Nanobody binding to a bacterial Smr domain-containing protein

An aspartate, flanked by other acidic residues along a helix, marked the binding site on the target, a bacterial Smr domain-containing protein. Hydrophobic side chains lay nearby. All structures and changes in binding described here were computed, and none was checked by experiment.

Target sequence: MDEHSLEEPVVVPIEDTLDLHTFRPEEVKELLDDYLEAALVKEFHEVLIIHGKGSGTLRKRVHSILHKHPLVSNIRQAGALQGGWGATIVVLKRN

Starting nanobody: EVQLLESGGGLVQPGGSLRLSCAASGFTFSLLMMSWVRQAPGKGPEWVSGIRGFSGTTYYADSVKGRFTISRDNSKNTLYLQMNSLRAEDTAVYYCARSYRYLGRFTIEYRGQGTLVTVSS

Folding the sequences together gives this model.
């Protein structure tokens, strides 16, 4: 049985950064759906998605998902101090 | 302010059907996951079903799969739960909830006052 908190004020912390390096490619779509929705509920305006540089395979998959995502207002490359090409800044729609 | 108002509860015999509705306001309904949660007398809350706003993807607890159907009408800001093949153990107060899922866990941010479903001979 999944644990569900109807009245608990504290949940597993949701940070404004999600690191995708440890997830399998097939998990990325559902994880992003979950994370972006949770971030919107937590009223983050921007979040950082870390996907890595490498061959660009994960980056391309992530950008494909985010570009069309109903919860996303805009995306842009992270600045050098935030991960550069290895990370994407996502601007969320207003709740 | 977030407002969630459930309706459609009542007394029904085992094997029967009932449809619950929930009117939502105070947030962008179409973007966010909605859930049904139930609480049987003397028991803790149990998540029943969820549905994403932006994709319509549905989720069910094992205890209700095949019997319950969650749906939503984003144009009317309304969430539904069609309950078929009802059993005595489905007796509970049913709550409409704004929720999210993360790392396999469903979290309830807001819930309504609930509607009572009693399944009894």
């Amino acid at each position: 049985m999944d644990e569900h908190s109807l009245e608990e004020p504290v949940v597993v912390p949701i940070e404004d950064t999600l690191d995708l390096h440890t997830f399998r490619p097939e998990e990325v779509k559902e994880l992003l759906d979950d994370y972006l929705e949770a971030a919107l509920v937590k009223e983050f305006h921007e979040v950082l998605i870390i996907h890595g540089k490498g061959s660009g395979t994960l980056r391309k998959r992530v950008h494909s998902i985010l570009h069309k995502h109903p919860l996303v207002s805009n995306i842009r490359q992270a600045g050098a101090l935030q991960g550069g090409w290895g990370a994407t800044i996502v601007v969320l729609k207003r709740n | 302010e977030v407002q969630l108002l459930e309706s459609g509860g009542g007394l029904v015999q085992p094997g029967g059907s009932l449809r619950l509705s929930c009117a939502a306001s105070g947030f962008t309904f179409s973007l966010l996951m909605m859930s049904w949660v139930r609480q049987a007398p003397g028991k803790g809350p149990e998540w029943v079903s969820g549905i994403r706003g932006f994709s319509g993807t549905t989720y069910y607890a094992d205890s209700v799969k095949g019997r319950f159907t969650i749906s939503r009408d984003n144009s009317k800001n309304t969430l539904y739960l069609q309950m078929n093949s009802l059993r005595a153990e489905d007796t509970a107060v049913y709550y409409c909830a704004r929720s999210y899922r993360y790392l396999g866990r469903f979290t309830i941010e807001y819930r309504g006052q609930g509607t009572l479903v009693t399944v009894s001979s």

Residues are numbered sequentially along each chain, without an antibody numbering scheme. Each candidate was made from the parent sequence, meaning the best nanobody up to that point, and compared with it.

1. After Leu31 to Phe in CDR1 and Arg105 to Gln in CDR3, predicted binding was on par with that of the parent sequence. Phe31 kept the leucine's contacts with target Leu40 and Leu71 and added Lys93. Binder position 105 only grazed the target either way. Neither replacement was kept.

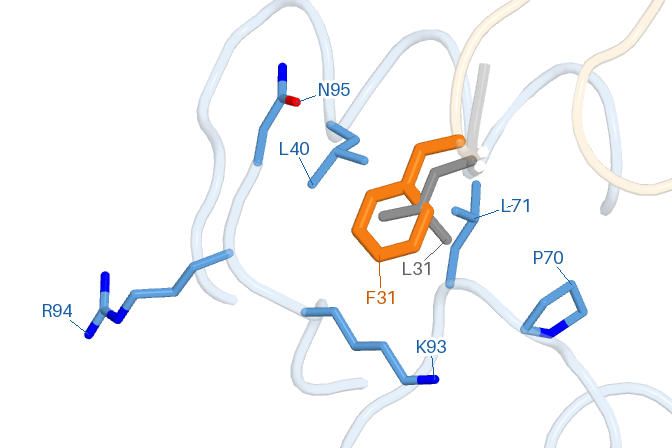
Leu31 to Phe (old side chain gray, new orange) is shown with target Leu40, Leu71 and Lys93 (blue). Each close-up shows one of several predicted models, with close polar atoms joined by dashes; the text goes by what most predictions agree on, which may be fewer bonds.

2. The candidate with Tyr100 to Phe and Tyr102 to Phe, both in CDR3, showed essentially no change in computed affinity. Phe100 still lay against target Ile14, Ala38, Val41 and Lys42, while Phe102 kept target Ile14 and Tyr35 and added Leu31 and Asp34. The hydroxyls seemed dispensable, and the parent sequence stood.

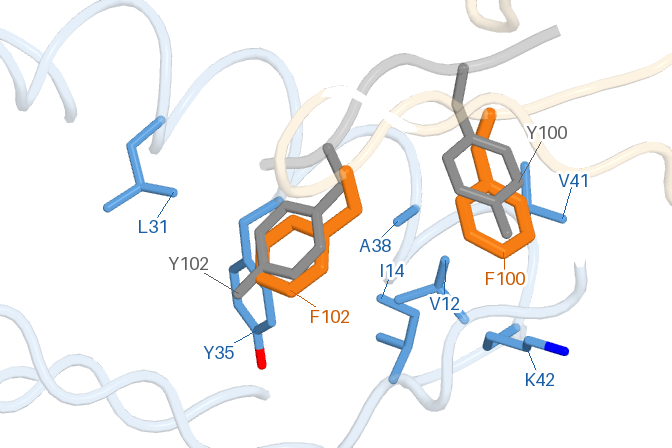
Tyr100 to Phe and Tyr102 to Phe are shown with target Ile14, Tyr35, Ala38 and Val41.

3. Modelled binding after Tyr102 to Met was about the same. Methionine reached the same target residues as Phe102 had, suggesting that a flexible hydrophobic chain could stand in for the ring. It was not adopted here.

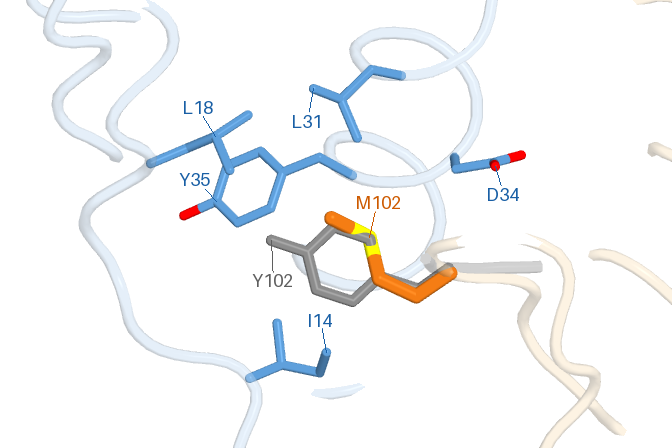
Tyr102 to Met is shown with target Ile14, Leu31, Asp34 and Tyr35.

4. With Met33 to Ala in CDR1 and Ile108 to Val in CDR3, predicted binding went down sharply. Met33 had made a backbone hydrogen bond to target Glu37, and Ile108 had rested on target Leu6. The candidate could not be placed reliably and was dropped. Alanine retains the backbone, so the contacts offered no clear explanation.

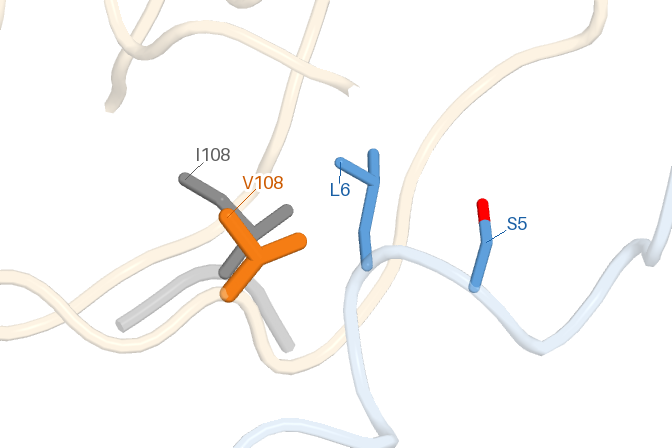
Ile108 to Val is shown with target Ser5 and Leu6.

5. For Arg52 to Asn and Tyr59 to Arg, both in CDR2, expected affinity was severely compromised. Arg52 had formed salt bridges with target Asp34 and Glu37, whereas Tyr59 had only brushed target Glu30. No dependable bound arrangement emerged, plausibly because short, neutral asparagine could not replace those charge pairs. Both replacements were discarded.

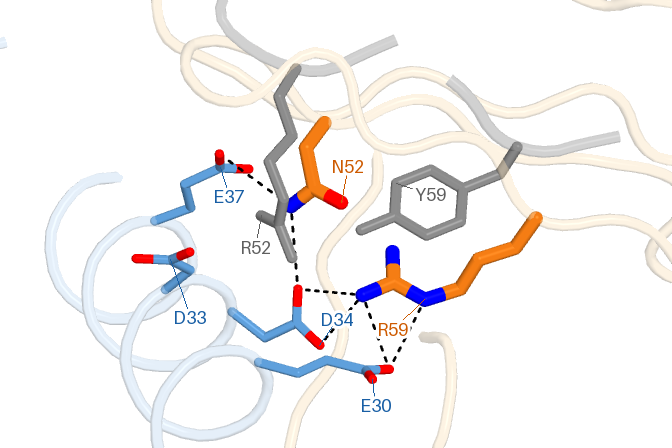
Arg52 to Asn and Tyr59 to Arg are shown with target Glu30, Asp34 and Glu37.

6. The candidate with Phe106 to Ile and Ile108 to Thr in CDR3 was predicted to bind about as strongly as the parent sequence. The respective contacts with target His4 and Leu6 lapsed, as did packing of binder Arg52 on target Asp34. The target's N-terminal stretch therefore seemed to contribute little. Neither replacement was retained.

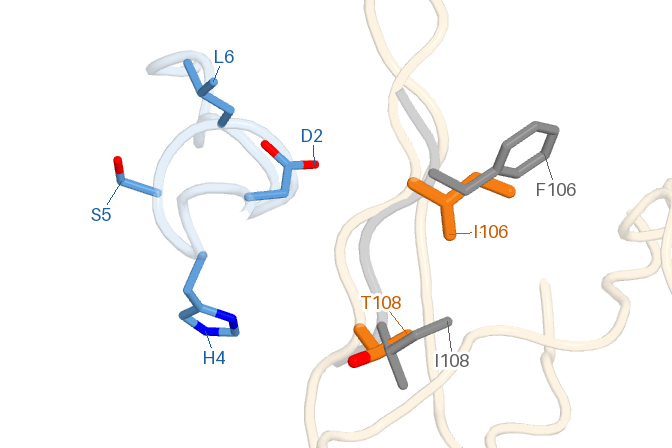
Phe106 to Ile and Ile108 to Thr are shown with target His4 and Leu6.

7. After Arg52 to His and Arg105 to Asn, computed binding was far worse than that of the parent sequence. The complex could not be modelled with confidence, and the candidate was dropped. Histidine is shorter than arginine and mostly uncharged, so it probably paired poorly with target Asp34 and Glu37, though its effect was not isolated.

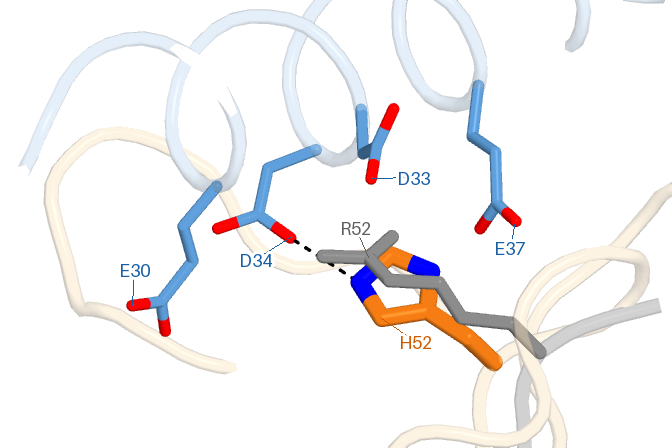
Arg52 to His is shown with target Asp33, Asp34 and Glu37.

8. Combining Leu31 to Asp in CDR1 with Phe54 to Tyr in CDR2 gave a loss in predicted affinity. Asp31 gained a salt bridge to target Lys93. However, Phe54 had touched target Asp33, His69, Pro70 and Leu71, and Tyr54 kept only Pro70. Lost packing, or a charge beside the target's leucines, may have outweighed the new bridge. The parent sequence stood.

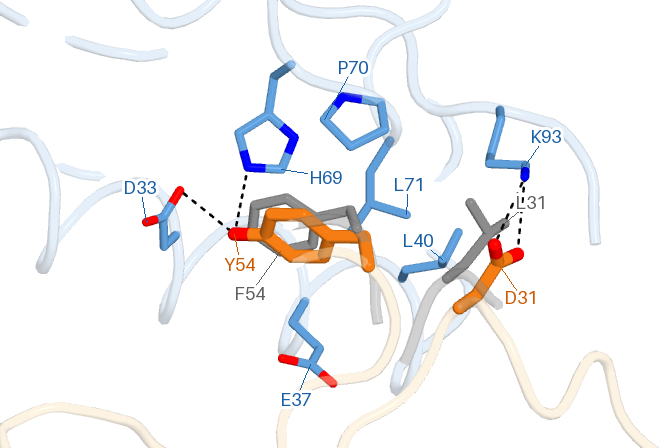
Leu31 to Asp and Phe54 to Tyr are shown with target Leu40, Pro70, Leu71 and Lys93.

9. Modelled binding after Glu109 to Asp in CDR3 was stronger. The shorter side chain lost the salt bridge to target Lys42 and now only skimmed Val41, while binder Phe106 left target His4. These losses did not explain the gain. Asp109 entered the parent sequence.

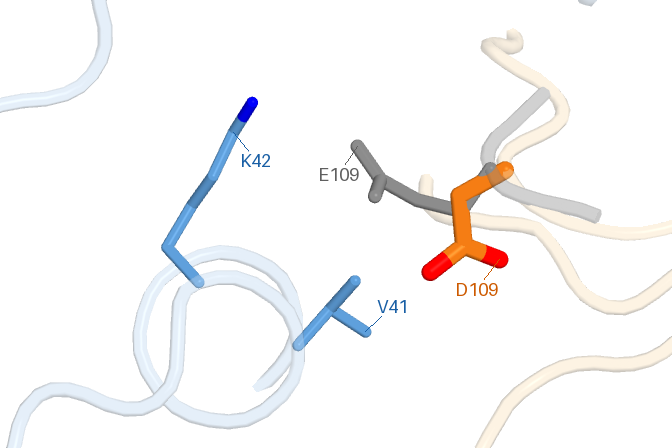
Glu109 to Asp is shown with target Val41 and Lys42.

10. With Arg52 to Phe and Phe54 to Leu, expected binding fell steeply. No trustworthy complex was obtained, and neither replacement was kept. The pair removed the charge facing target Asp34 and Glu37 and the ring beside target Pro70, and either loss could have mattered.

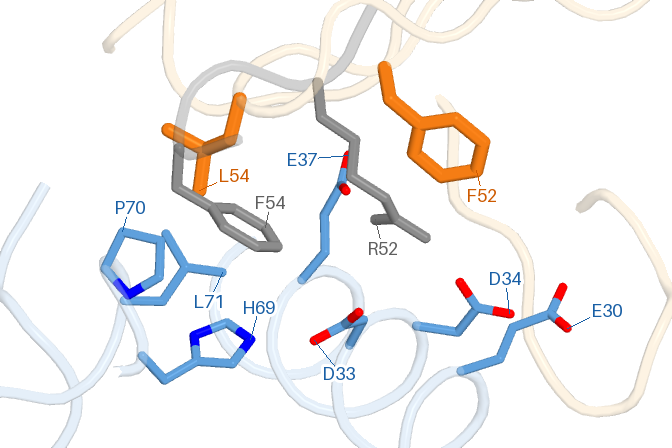
Arg52 to Phe and Phe54 to Leu are shown with target Asp34, Glu37, Pro70 and Leu71.

11. For Leu32 to Phe in CDR1 and Tyr102 to Met, predicted affinity was improved. Phe32 kept target Leu40 and Val41 and reached Asn95, while Met102 traded target Val12 for target Leu31. The nanobody shifted, bringing its Arg52 and Phe54 against target Glu37 and losing its Met33 hydrogen bond. Met102 alone had been neutral earlier, which pointed to the larger Phe32 or to the combination. Both were carried forward.

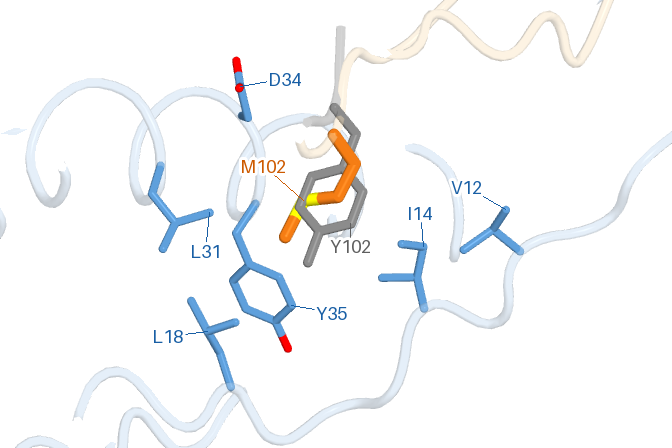
Tyr102 to Met is shown with target Val12, Ile14, Leu31 and Tyr35.

12. The candidate with Leu31 to Phe and Ile108 to Pro was computed to bind about as strongly as the parent sequence. Phe31 extended from target Leu71 to Leu40, Lys93 and Asn95, while Pro108 lost a faint contact with target Leu6. Binder Arg52 also stopped packing against target Glu37, so gains and losses may have cancelled. The pair was set aside.

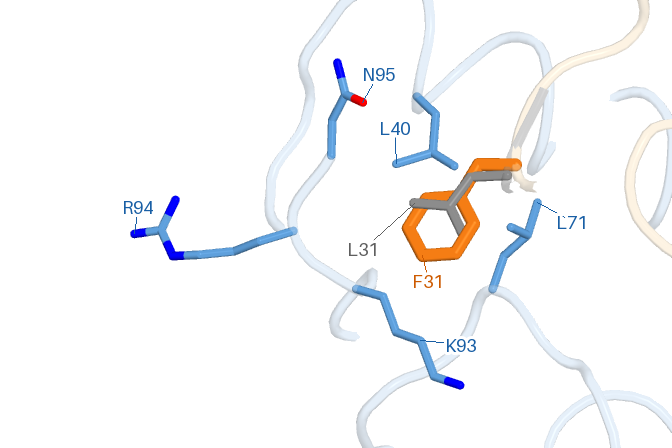
Leu31 to Phe is shown with target Leu40, Leu71, Lys93 and Asn95.

13. After Phe32 to Leu and Phe54 to Val, predicted binding was worse than that of the parent sequence. Leu32 no longer reached target Asn95, Val54 touched only target Pro70, and binder Arg52 lost packing against target Asp33 and Glu37. The smaller side chains probably covered the surface less well, and both phenylalanines stayed.

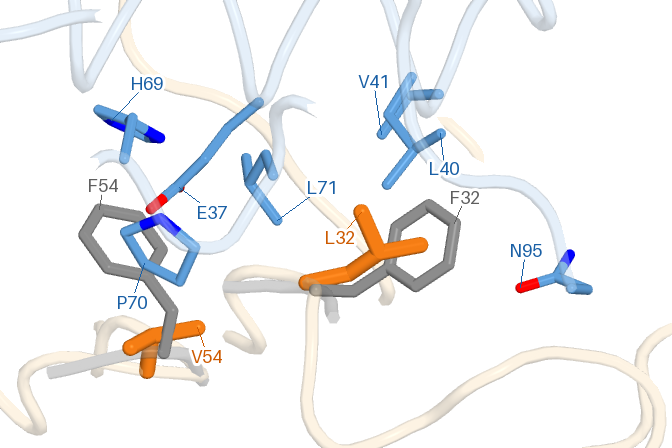
Phe32 to Leu and Phe54 to Val are shown with target Leu40, Val41, Pro70 and Asn95.

14. Pairing Leu31 to Phe with Leu103 to Trp in CDR3 gave a gain in modelled affinity. Leu103 had touched only target Phe23, whereas the broad indole also reached target Leu18 and Leu31. Phe31 repeated its contacts from candidate 12, and binder Thr28 gained a hydrogen bond to target Asn95, although binder Phe54 lost some packing. Earlier pairs containing Phe31 had been neutral, making Trp103 a likely but unproven contributor. Both were kept.

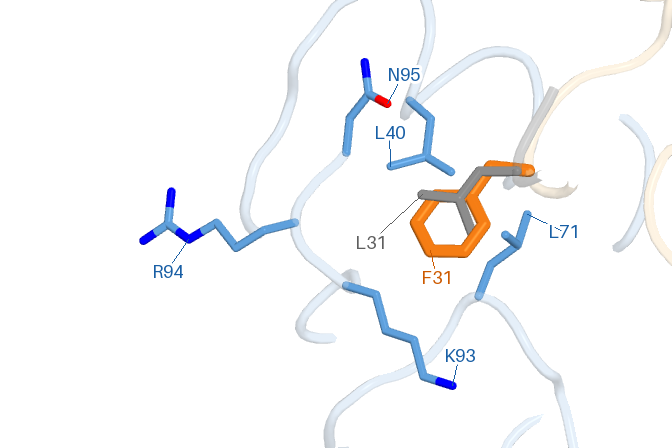
Leu31 to Phe is shown with target Leu40, Leu71, Lys93 and Asn95.

15. With Phe32 to Trp and Arg52 to Met, predicted binding dropped greatly. The candidate had no reliable placement and was discarded. Methionine could not form salt bridges with target Asp34 and Glu37, and tryptophan may also have crowded target Leu40 and Val41.

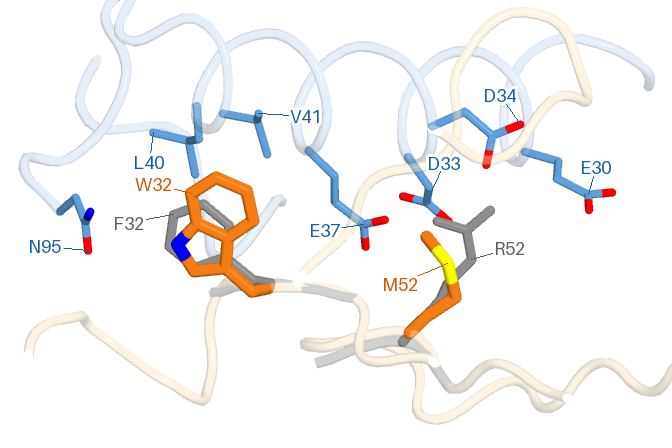
Phe32 to Trp and Arg52 to Met, laid onto the parent's pose, are shown with target Asp34, Glu37, Leu40 and Val41.

16. For Phe32 to Tyr and Arg101 to Asp in CDR3, computed affinity was severely compromised. Arg101 had formed salt bridges with target Glu30 and Asp34, which would probably repel an aspartate. Tyr32 also added a hydroxyl near the target's hydrophobic Leu40 and Val41. No convincing complex emerged, and the parent sequence stood.

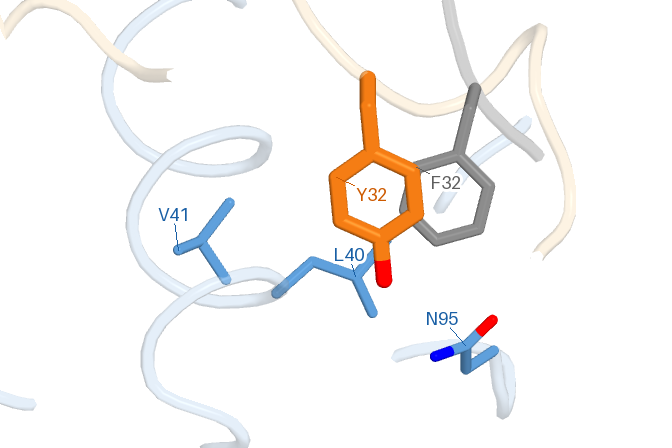
Phe32 to Tyr is shown with target Leu40, Val41 and Asn95.

The best design was candidate 14, carrying Leu31 to Phe, Leu32 to Phe, Tyr102 to Met, Leu103 to Trp and Glu109 to Asp. It was predicted to bind far better than the starting nanobody, with a confidently modelled interface.

Final sequence: EVQLLESGGGLVQPGGSLRLSCAASGFTFSFFMMSWVRQAPGKGPEWVSGIRGFSGTTYYADSVKGRFTISRDNSKNTLYLQMNSLRAEDTAVYYCARSYRMWGRFTIDYRGQGTLVTVSS

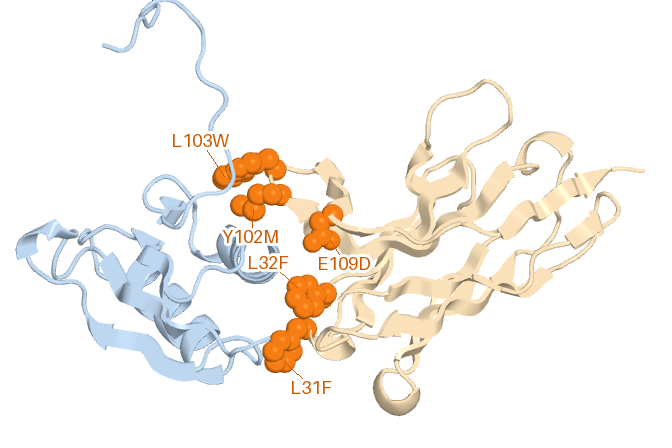
The final complex is shown with the target pale blue, the binder pale orange and side chains differing from the start as orange spheres.

The predictions favored arginines at binder positions 52 and 101, facing target Glu30, Asp34 and Glu37. Around them they favored large hydrophobic side chains: Phe31 and Phe32 by target Leu40 and Asn95, Phe54 on target Pro70 and Leu71, and Trp103 by target Leu18 and Phe23. Binder position 100 accepted Tyr or Phe, position 102 accepted Tyr, Phe or Met, and position 109 preferred Asp to Glu for unclear reasons. The changes to avoid were replacing either arginine, swapping out Phe54, and combining Ala33 with Val108, although each warning came from paired replacements.